Side-chain requirements of a minibinder against a Pseudonocardia lipoprotein

A surface of short aliphatic side chains, prolines, glycines and scattered polar groups requires a binder to cover nonpolar patches while satisfying exposed backbone. The strands and loops of this site on a Pseudonocardia lipoprotein with a Yx(FWY)xxD motif posed that problem for a helical, 69-residue minibinder.

Target sequence: MFRSTPALAAATAIAAIALTACGGSGGGDGYGASAPVAAPETLAPPAGTVLTANSTAQLGTVVIDGLGWTLYRFDDDTAQPPASNCAGDCATTWPPVLAEPGTPLTVDGIDQAAIGTITRADGGVQLTIGGWPVYRYAADSAPGATDGNGKGEKWFAVTPEGGRAEAP

Starting binder: DPFYDRLNFYLQQIRRHPRLREYFFQVFVYKARKARTREERRIVRYFVRILRREFRRLYRKYRRRLRRQ

Predicted starting complex, target first:
């Protein structure tokens, strides 16, 4: 049974969201957060989830997100069935790439049939490529950077097919 | 310069991905509006001239947001 006073709660949500849209740059921009309608003086990141192929000189073709951050796979995960073994502090260093509820996924240079999801233990819905859960690397220095590749000998930039990126 | 490299990266995505060109143009605009220093604003003007030349229709669509620099 619902309580009889739902209308009064709506007034408190407006002021807090509109005033916090301005922030500094850094790794992890915009993913995992719902973007409100942009305030007049600032723009939110473009809405929606985007994955694209990115050509690199060192590693061939890898996948980037919509803000240009390289995506990674973890060798301790599984692809069949898809499952993540990166939680807690691991997920702080390697943030899972989460599906945005209610927004479309757009891909370019990646087969849409290769894209799937898993539900993490914390309830987050993580994207997979070729069955492999995908992550960012929090310490990547810039969009297009691949500083996470080879970390721990288990973390690799992910190809559009879900494989490990390797030097040609 | 890290700010230059970021904007240049988005320019390359605009060039390389016709299906996502407007999306990456919007990402460029979002990052360009984060310019804080005089040098960063000069970098924005440099890239905006390239975008105006190569992507005139998109430039006209977003020019008001870009001119706030």
């Amino acid at each position: 049974m619902f309580r009889s006073t739902p209308a009064l709660a709506a007034a408190t949500a407006i002021a807090a969201i509109a005033l916090t849209a301005c922030g500094g740059s850094g790794g992890g921009d915009g993913y995992g957060a719902s973007a409100p309608v942009a305030a007049p003086e600032t723009l939110a990141p473009p809405a929606g989830t985007v994955l694209t192929a990115n050509s690199t000189a060192q590693l061939g073709t890898v996948v980037i997100d919509g803000l240009g951050w390289t995506l990674y796979r973890f060798d301790d995960d599984t692809a069949q069935p898809p499952a993540s073994n990166c939680a807690g502090d691991c997920a702080t260093t390697w943030p899972p790439v989460l599906a945005e509820p209610g927004t479309p996924l757009t891909v370019d240079g990646i087969d849409q049939a290769a894209i799937g999801t898993i539900t993490r233990a914390d309830g987050g819905v993580q994207l997979t490529i070729g069955g492999w859960p995908v992550y960012r690397y929090a310490a990547d220095s810039a969009p297009g950077a691949t500083d996470g590749n080879g970390k721990g000998e288990k973390w690799f930039a992910v190809t559009p097919e879900g494989g490990r990126a390797e030097a040609p | 310069d890290p700010f230059y490299d970021r904007l240049n990266f988005y320019l390359q995505q605009i060039r390389r991905h016709p299906r996502l060109r407007e999306y990456f143009f919007q990402v460029f605009v979002y990052k360009a509006r984060k310019a804080r220093t005089r040098e960063e604003r000069r970098i924005v003007r440099y890239f905006v001239r390239i975008l105006r030349r190569e992507f005139r229709r998109l430039y006209r669509k977003y020019r008001r947001r870009l001119r706030r620099q």

All structures and binding effects described here were predicted computationally, and none is an experimental observation. Each variant was made from the template, the best design up to that point, and ranked against it. Swap positions always refer to the binder.

(1) Y to R at position 30 was predicted to impair binding. In helix 2, the tyrosine had covered target L43, A44 and P45, whereas arginine reached only P45. The binder shifted and its Q26 and V27 left target P46, suggesting that a ring suited this nonpolar loop better than a flexible, charged chain.

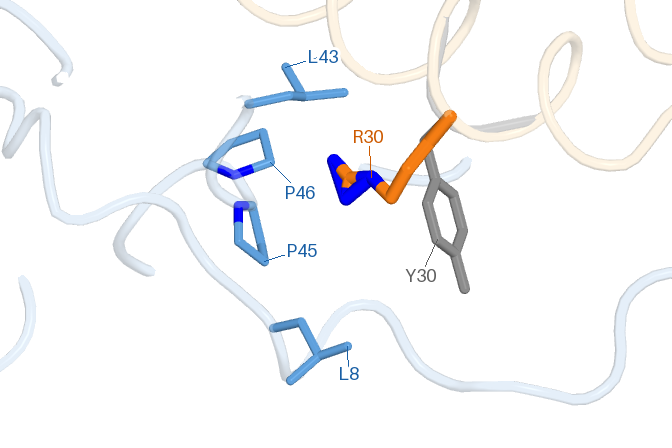
Y to R at position 30 near target L43, P45 and P46, with the old side chain gray, the new one orange and target residues blue. Dashes in these pictures mark polar contacts in a single prediction; the text follows the consensus of the predictions, so the two can differ.

(2) F to L at position 9 with Y to I at position 10 gave a large predicted loss. In helix 1, F9 had contacted target N54, I64, G68, P143 and G144, while its neighbour Y10 had hydrogen-bonded to the backbone of target L67. Both rings and the hydroxyl were removed, and the variant could not be placed reliably.

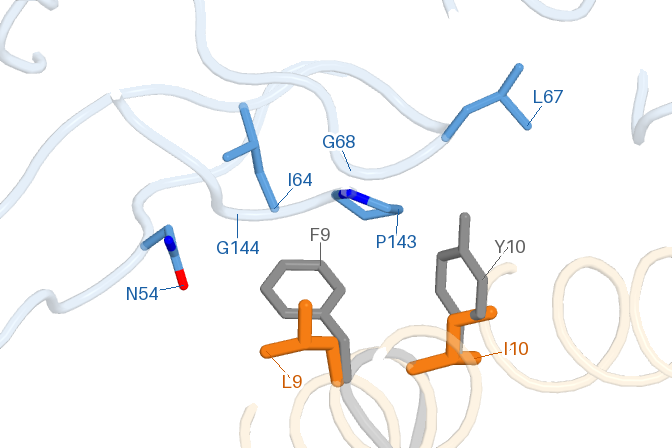
F to L at position 9 and Y to I at position 10, with target I64, L67, G68 and P143.

(3) With Y to A at position 10 and L to H at position 20, predicted binding was sharply reduced. The tyrosine had rested against target L67 and P143, and the loop leucine against target D108. No dependable complex emerged, and either the missing ring or the added polarity could have been responsible.

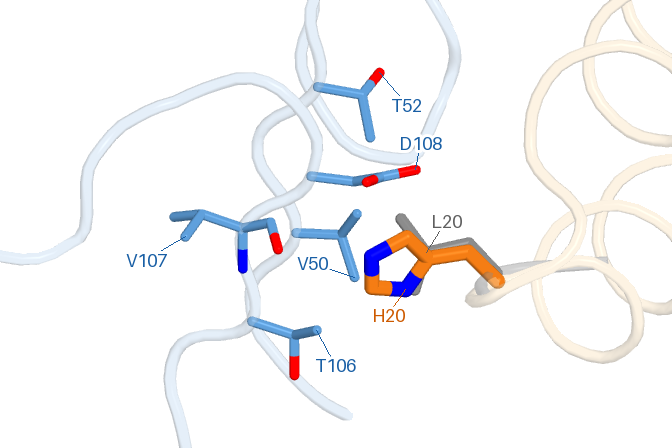
L to H at position 20 beside target V50, T52 and D108.

(4) R to F at position 6 and F to M at position 9 were predicted to impair binding. Both original helix 1 residues had touched target P143. The new arrangement was uncertain, but a ring one turn away apparently did not substitute for the binder's F9.

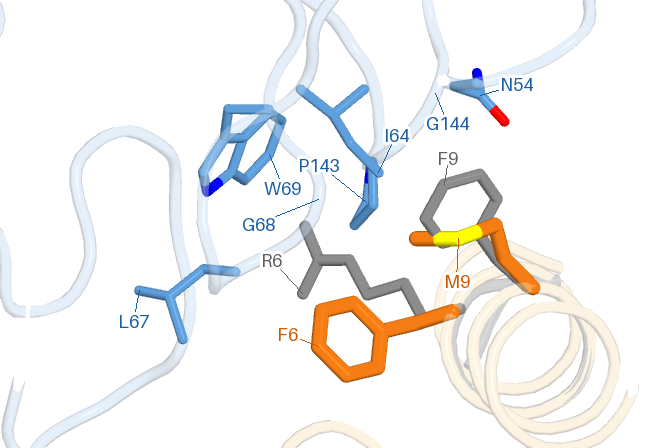
R to F at position 6 and F to M at position 9 near target G68, P143 and G144.

(5) L to S at position 20 alone produced a large predicted loss. Leucine had leaned on target D108 in a strand, while the serine variant had no well-defined placement. A small polar side chain probably supplied too little packing surface.

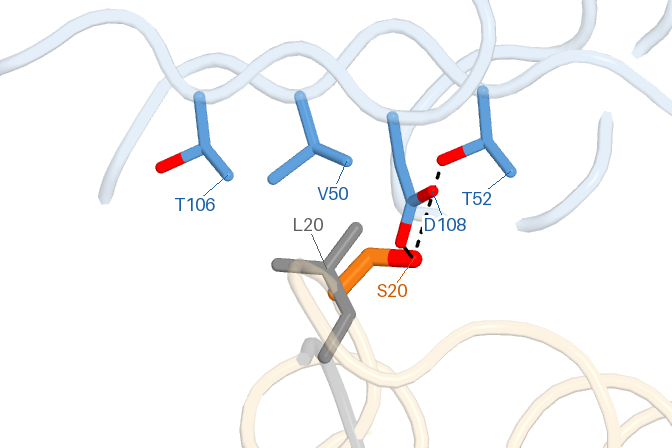
L to S at position 20, with target V50, T52, T106 and D108.

(6) Y to H at position 23 with R to Y at position 65 was predicted to improve binding greatly. In helix 2, histidine gave up target V50 but kept the contacts with P46 and G66, including the hydrogen bond to the G66 backbone. In helix 4, tyrosine retained target L43, added A39 and hydrogen-bonded to the backbone of P40 and E41. The binder shifted, bringing its L20, V27 and V29 against target V50, L67 and L43, respectively, while its F9 left target I64. Neither swap could be credited separately, and both entered the template.

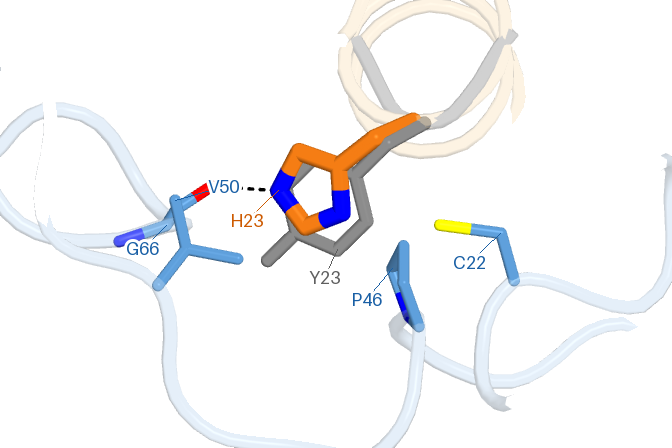
Y to H at position 23 beside target P46, V50 and G66.

(7) F to W at position 9 with R to L at position 21 strongly reduced predicted binding. The larger ring exchanged target N54 for I64, and the binder's Q13 and H17 lost hydrogen bonds to target N54 and A53. Bulk may have displaced helix 1, although position 21, without steady contacts before or after, could also have contributed.

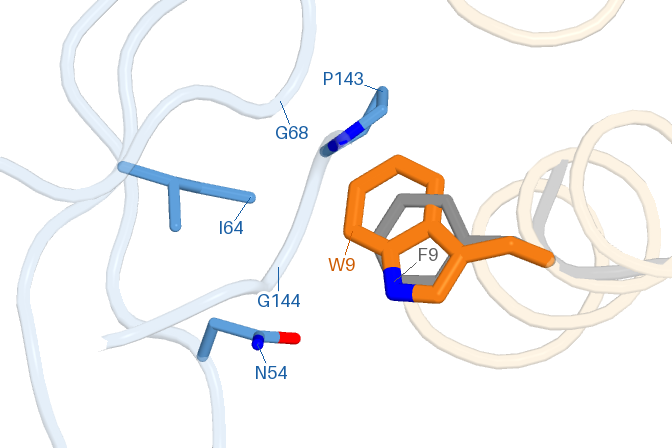
F to W at position 9 among target N54, I64, G68 and P143.

(8) F to M at position 9 and H to I at position 23 brought a large predicted loss. The binding geometry was unresolved. Methionine removed the ring beside target G68 and P143, and the isoleucine side chain could not reproduce the hydrogen bond to target G66.

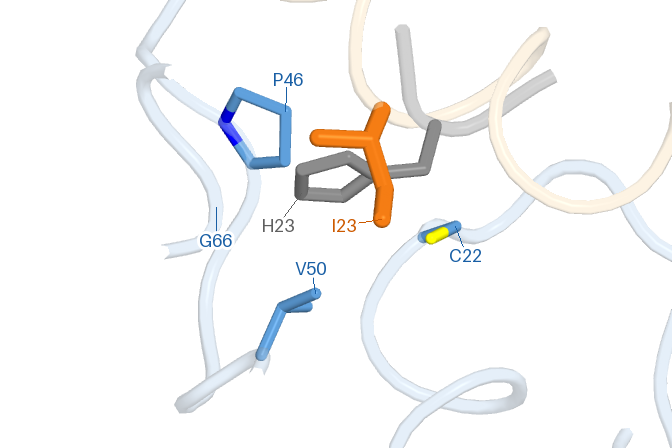
H to I at position 23, with target P46, V50 and G66.

(9) After R to K at position 19 and R to K at position 57, predicted binding was essentially unchanged. Either side chain at loop position 19 lay against target D108, and position 57 in helix 4 had no persistent partner. Both swaps conserved charge, which may explain the tolerance; neither was retained.

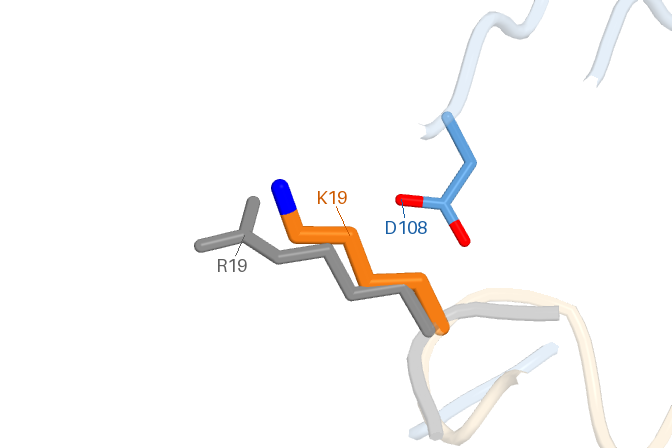
R to K at position 19 beside target D108.

(10) R to F at position 21 was predicted to impair binding severely. Neither residue engaged the target steadily from helix 2, yet the binder moved, its R33 left target L43, and its Y65 lost the hydrogen bond to target E41. Direct contacts did not explain this sensitivity.

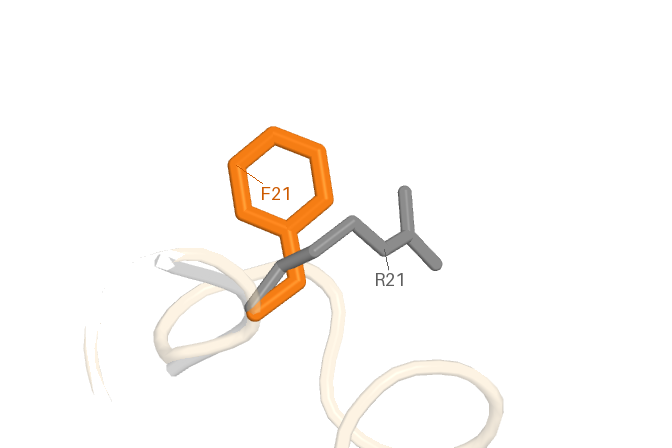
R to F at position 21, with no target residue near enough to draw.

(11) Combining F to H at position 24 with K to I at position 61 gave a large predicted loss. The phenylalanine had met target T52, and the helix 4 lysine had run along target V37, A38 and A39. Without a reliable model of the complex, neither lost contact nor individual blame could be established.

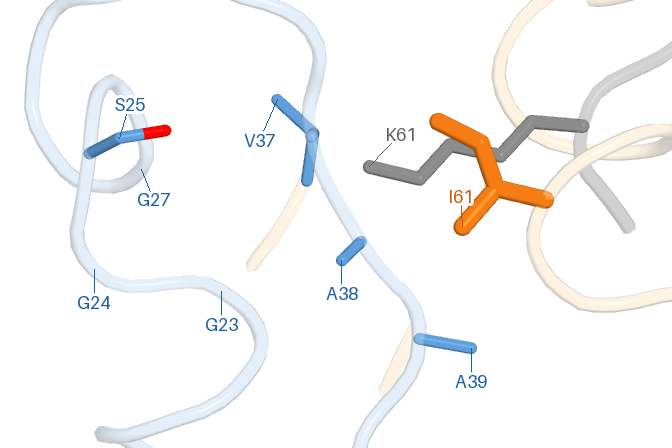
K to I at position 61 near target V37, A38 and A39.

(12) For L to F at position 20 with E to R at position 22, predicted binding was greatly reduced. Leucine had fitted against target V50, T52 and D108, while the glutamate had no stable partner. Placement became uncertain, possibly because the ring fitted poorly or the charge reversal disturbed an already arginine-rich binder.

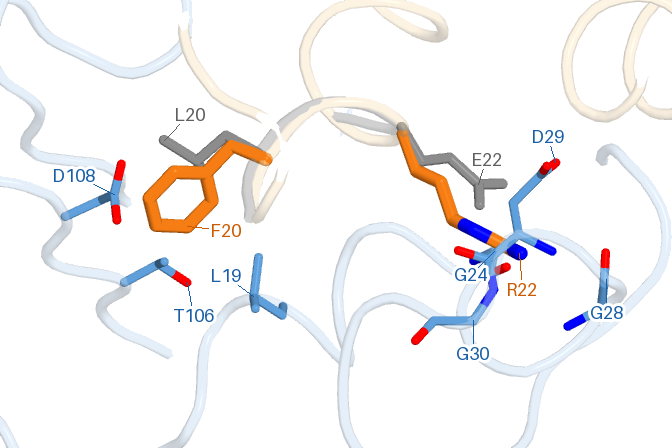
L to F at position 20 and E to R at position 22, with target D29, T106 and D108.

(13) F to Y at position 9 with R to L at position 57 yielded a predicted loss. Tyrosine kept target G68, P143 and G144 and added a hydrogen bond to the G68 backbone, but left N54. Position 57 still lacked steady contacts. The extra bond apparently did not offset the pair's costs.

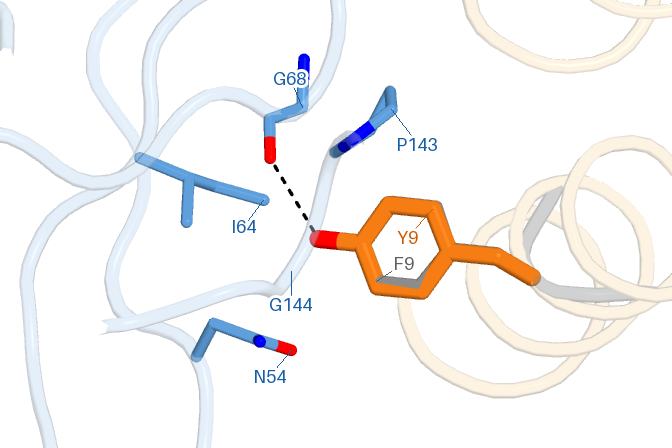
F to Y at position 9 beside target N54, G68, P143 and G144.

(14) F to T at position 24 and Q to L at position 26 were predicted to impair binding substantially. The ring had covered target T52, whereas the glutamine had only grazed target P46. Lost aromatic packing was a plausible cause, though no trustworthy geometry was obtained.

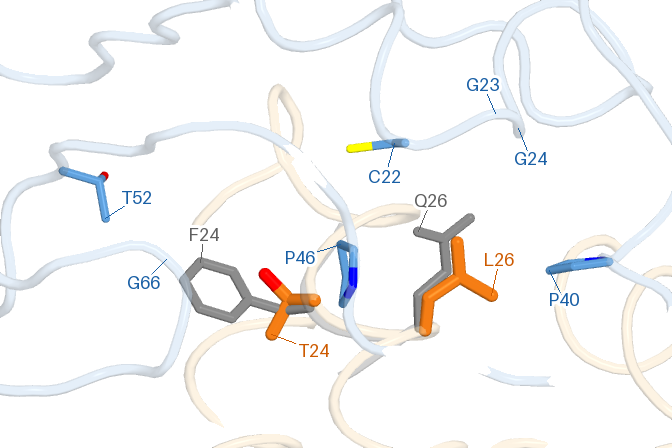
F to T at position 24 and Q to L at position 26 near target P46, T52 and G66.

(15) H to M at position 23 with Q to I at position 26 caused a large predicted loss. Two polar residues near target P46 became nonpolar, and the binding mode was unclear. As in variant 8, losing the side-chain hydrogen bond to target G66 may have mattered.

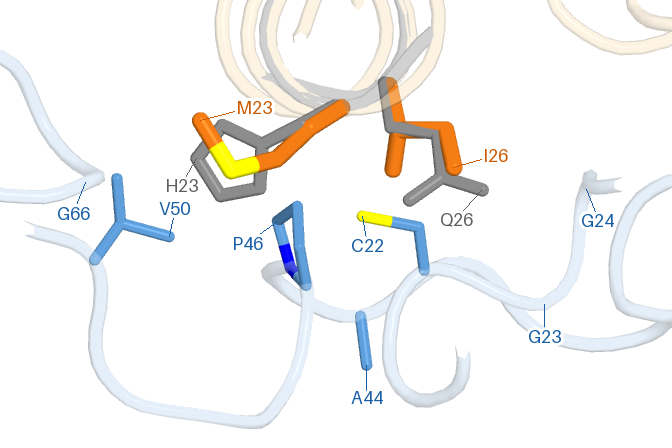
H to M at position 23 and Q to I at position 26, with target P46, V50 and G66.

(16) R to M at position 6 was predicted to improve binding. Both side chains touched target P143, and uncharged methionine perhaps suited the proline better. The contacts offered no clear explanation, since the binder shifted and its R64 lost a hydrogen bond to the target P40 backbone. The swap was carried forward.

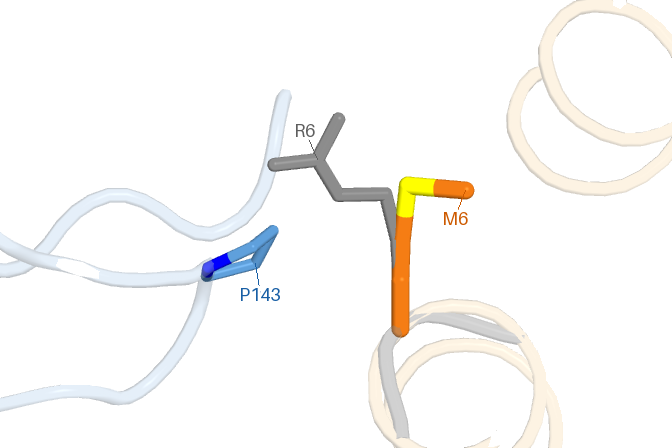
R to M at position 6 beside target P143.

(17) Q to L at position 13 with R to Q at position 33 gave a predicted gain. In helix 1, leucine traded a hydrogen bond to target N54 for nonpolar contact with I64. In helix 2, where arginine had brushed target L43, glutamine met T42 and hydrogen-bonded to the backbone of E41 and L43, consistent with an amide's ability to both donate and accept. The binder's R16 gained a bond to the target S55 backbone, and its H17 switched from target A53 to N54, while its M6 and Y30 left target P143 and A44, respectively. This variant became the template.

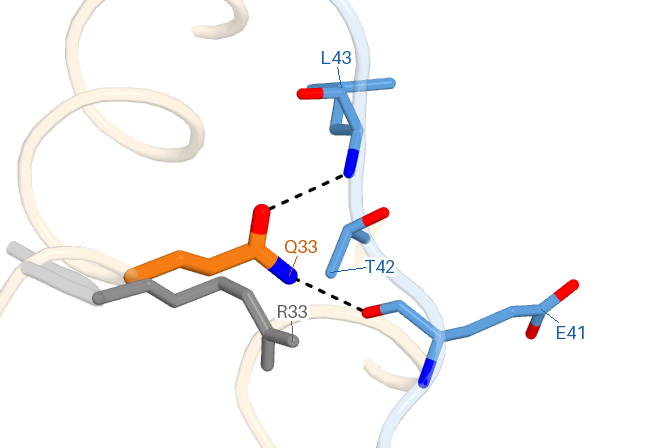
R to Q at position 33 alongside target E41, T42 and L43.

(18) With F to R at position 24, predicted binding was severely reduced. Phenylalanine had lain against target T52 and G66, and the arginine variant could not be positioned with confidence. Together with the histidine and threonine variants, this suggested a need for a large nonpolar side chain.

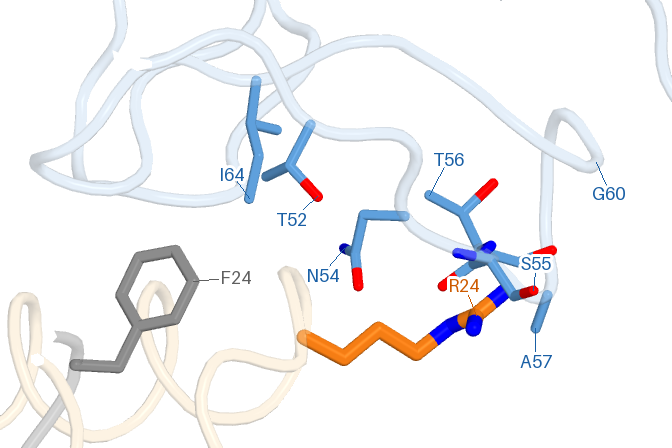
F to R at position 24 near target T52, N54 and I64.

The best design was variant 17, which ranked far above the start in predicted binding and had a confidently modelled interface. It carried the new residues M6, L13, H23, Q33 and Y65.

Final binder: DPFYDMLNFYLQLIRRHPRLREHFFQVFVYKAQKARTREERRIVRYFVRILRREFRRLYRKYRRYLRRQ

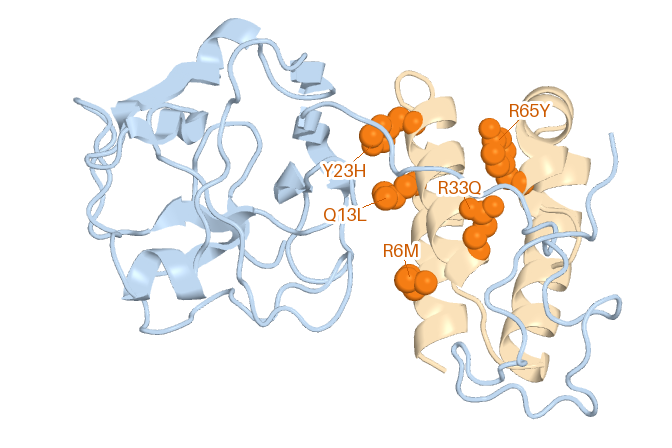
The final complex, with the target pale blue, the binder pale orange and side chains differing from the start as orange spheres.

Overall, the predictions favored nonpolar packing bordered by hydrogen bonds to the target backbone. Single swaps supported leucine at binder position 20 against the strands, phenylalanine at 24 over target T52, tyrosine at 30 on target P45, and methionine at 6. Paired swaps gave less direct support for the binder's F9 and Y10 around target P143, L13 against target I64, H23 bonding to target G66, and an amide at 33 and a tyrosine at 65 along target E41 to L43. Position 19 accepted either arginine or lysine beside target D108.

The predictions argued against a small polar residue at position 20, arginine at 24 or 30, and phenylalanine in place of the binder's R21. With less certainty, they also disfavored any tested replacement for its F9 and side chains unable to donate a hydrogen bond at 23.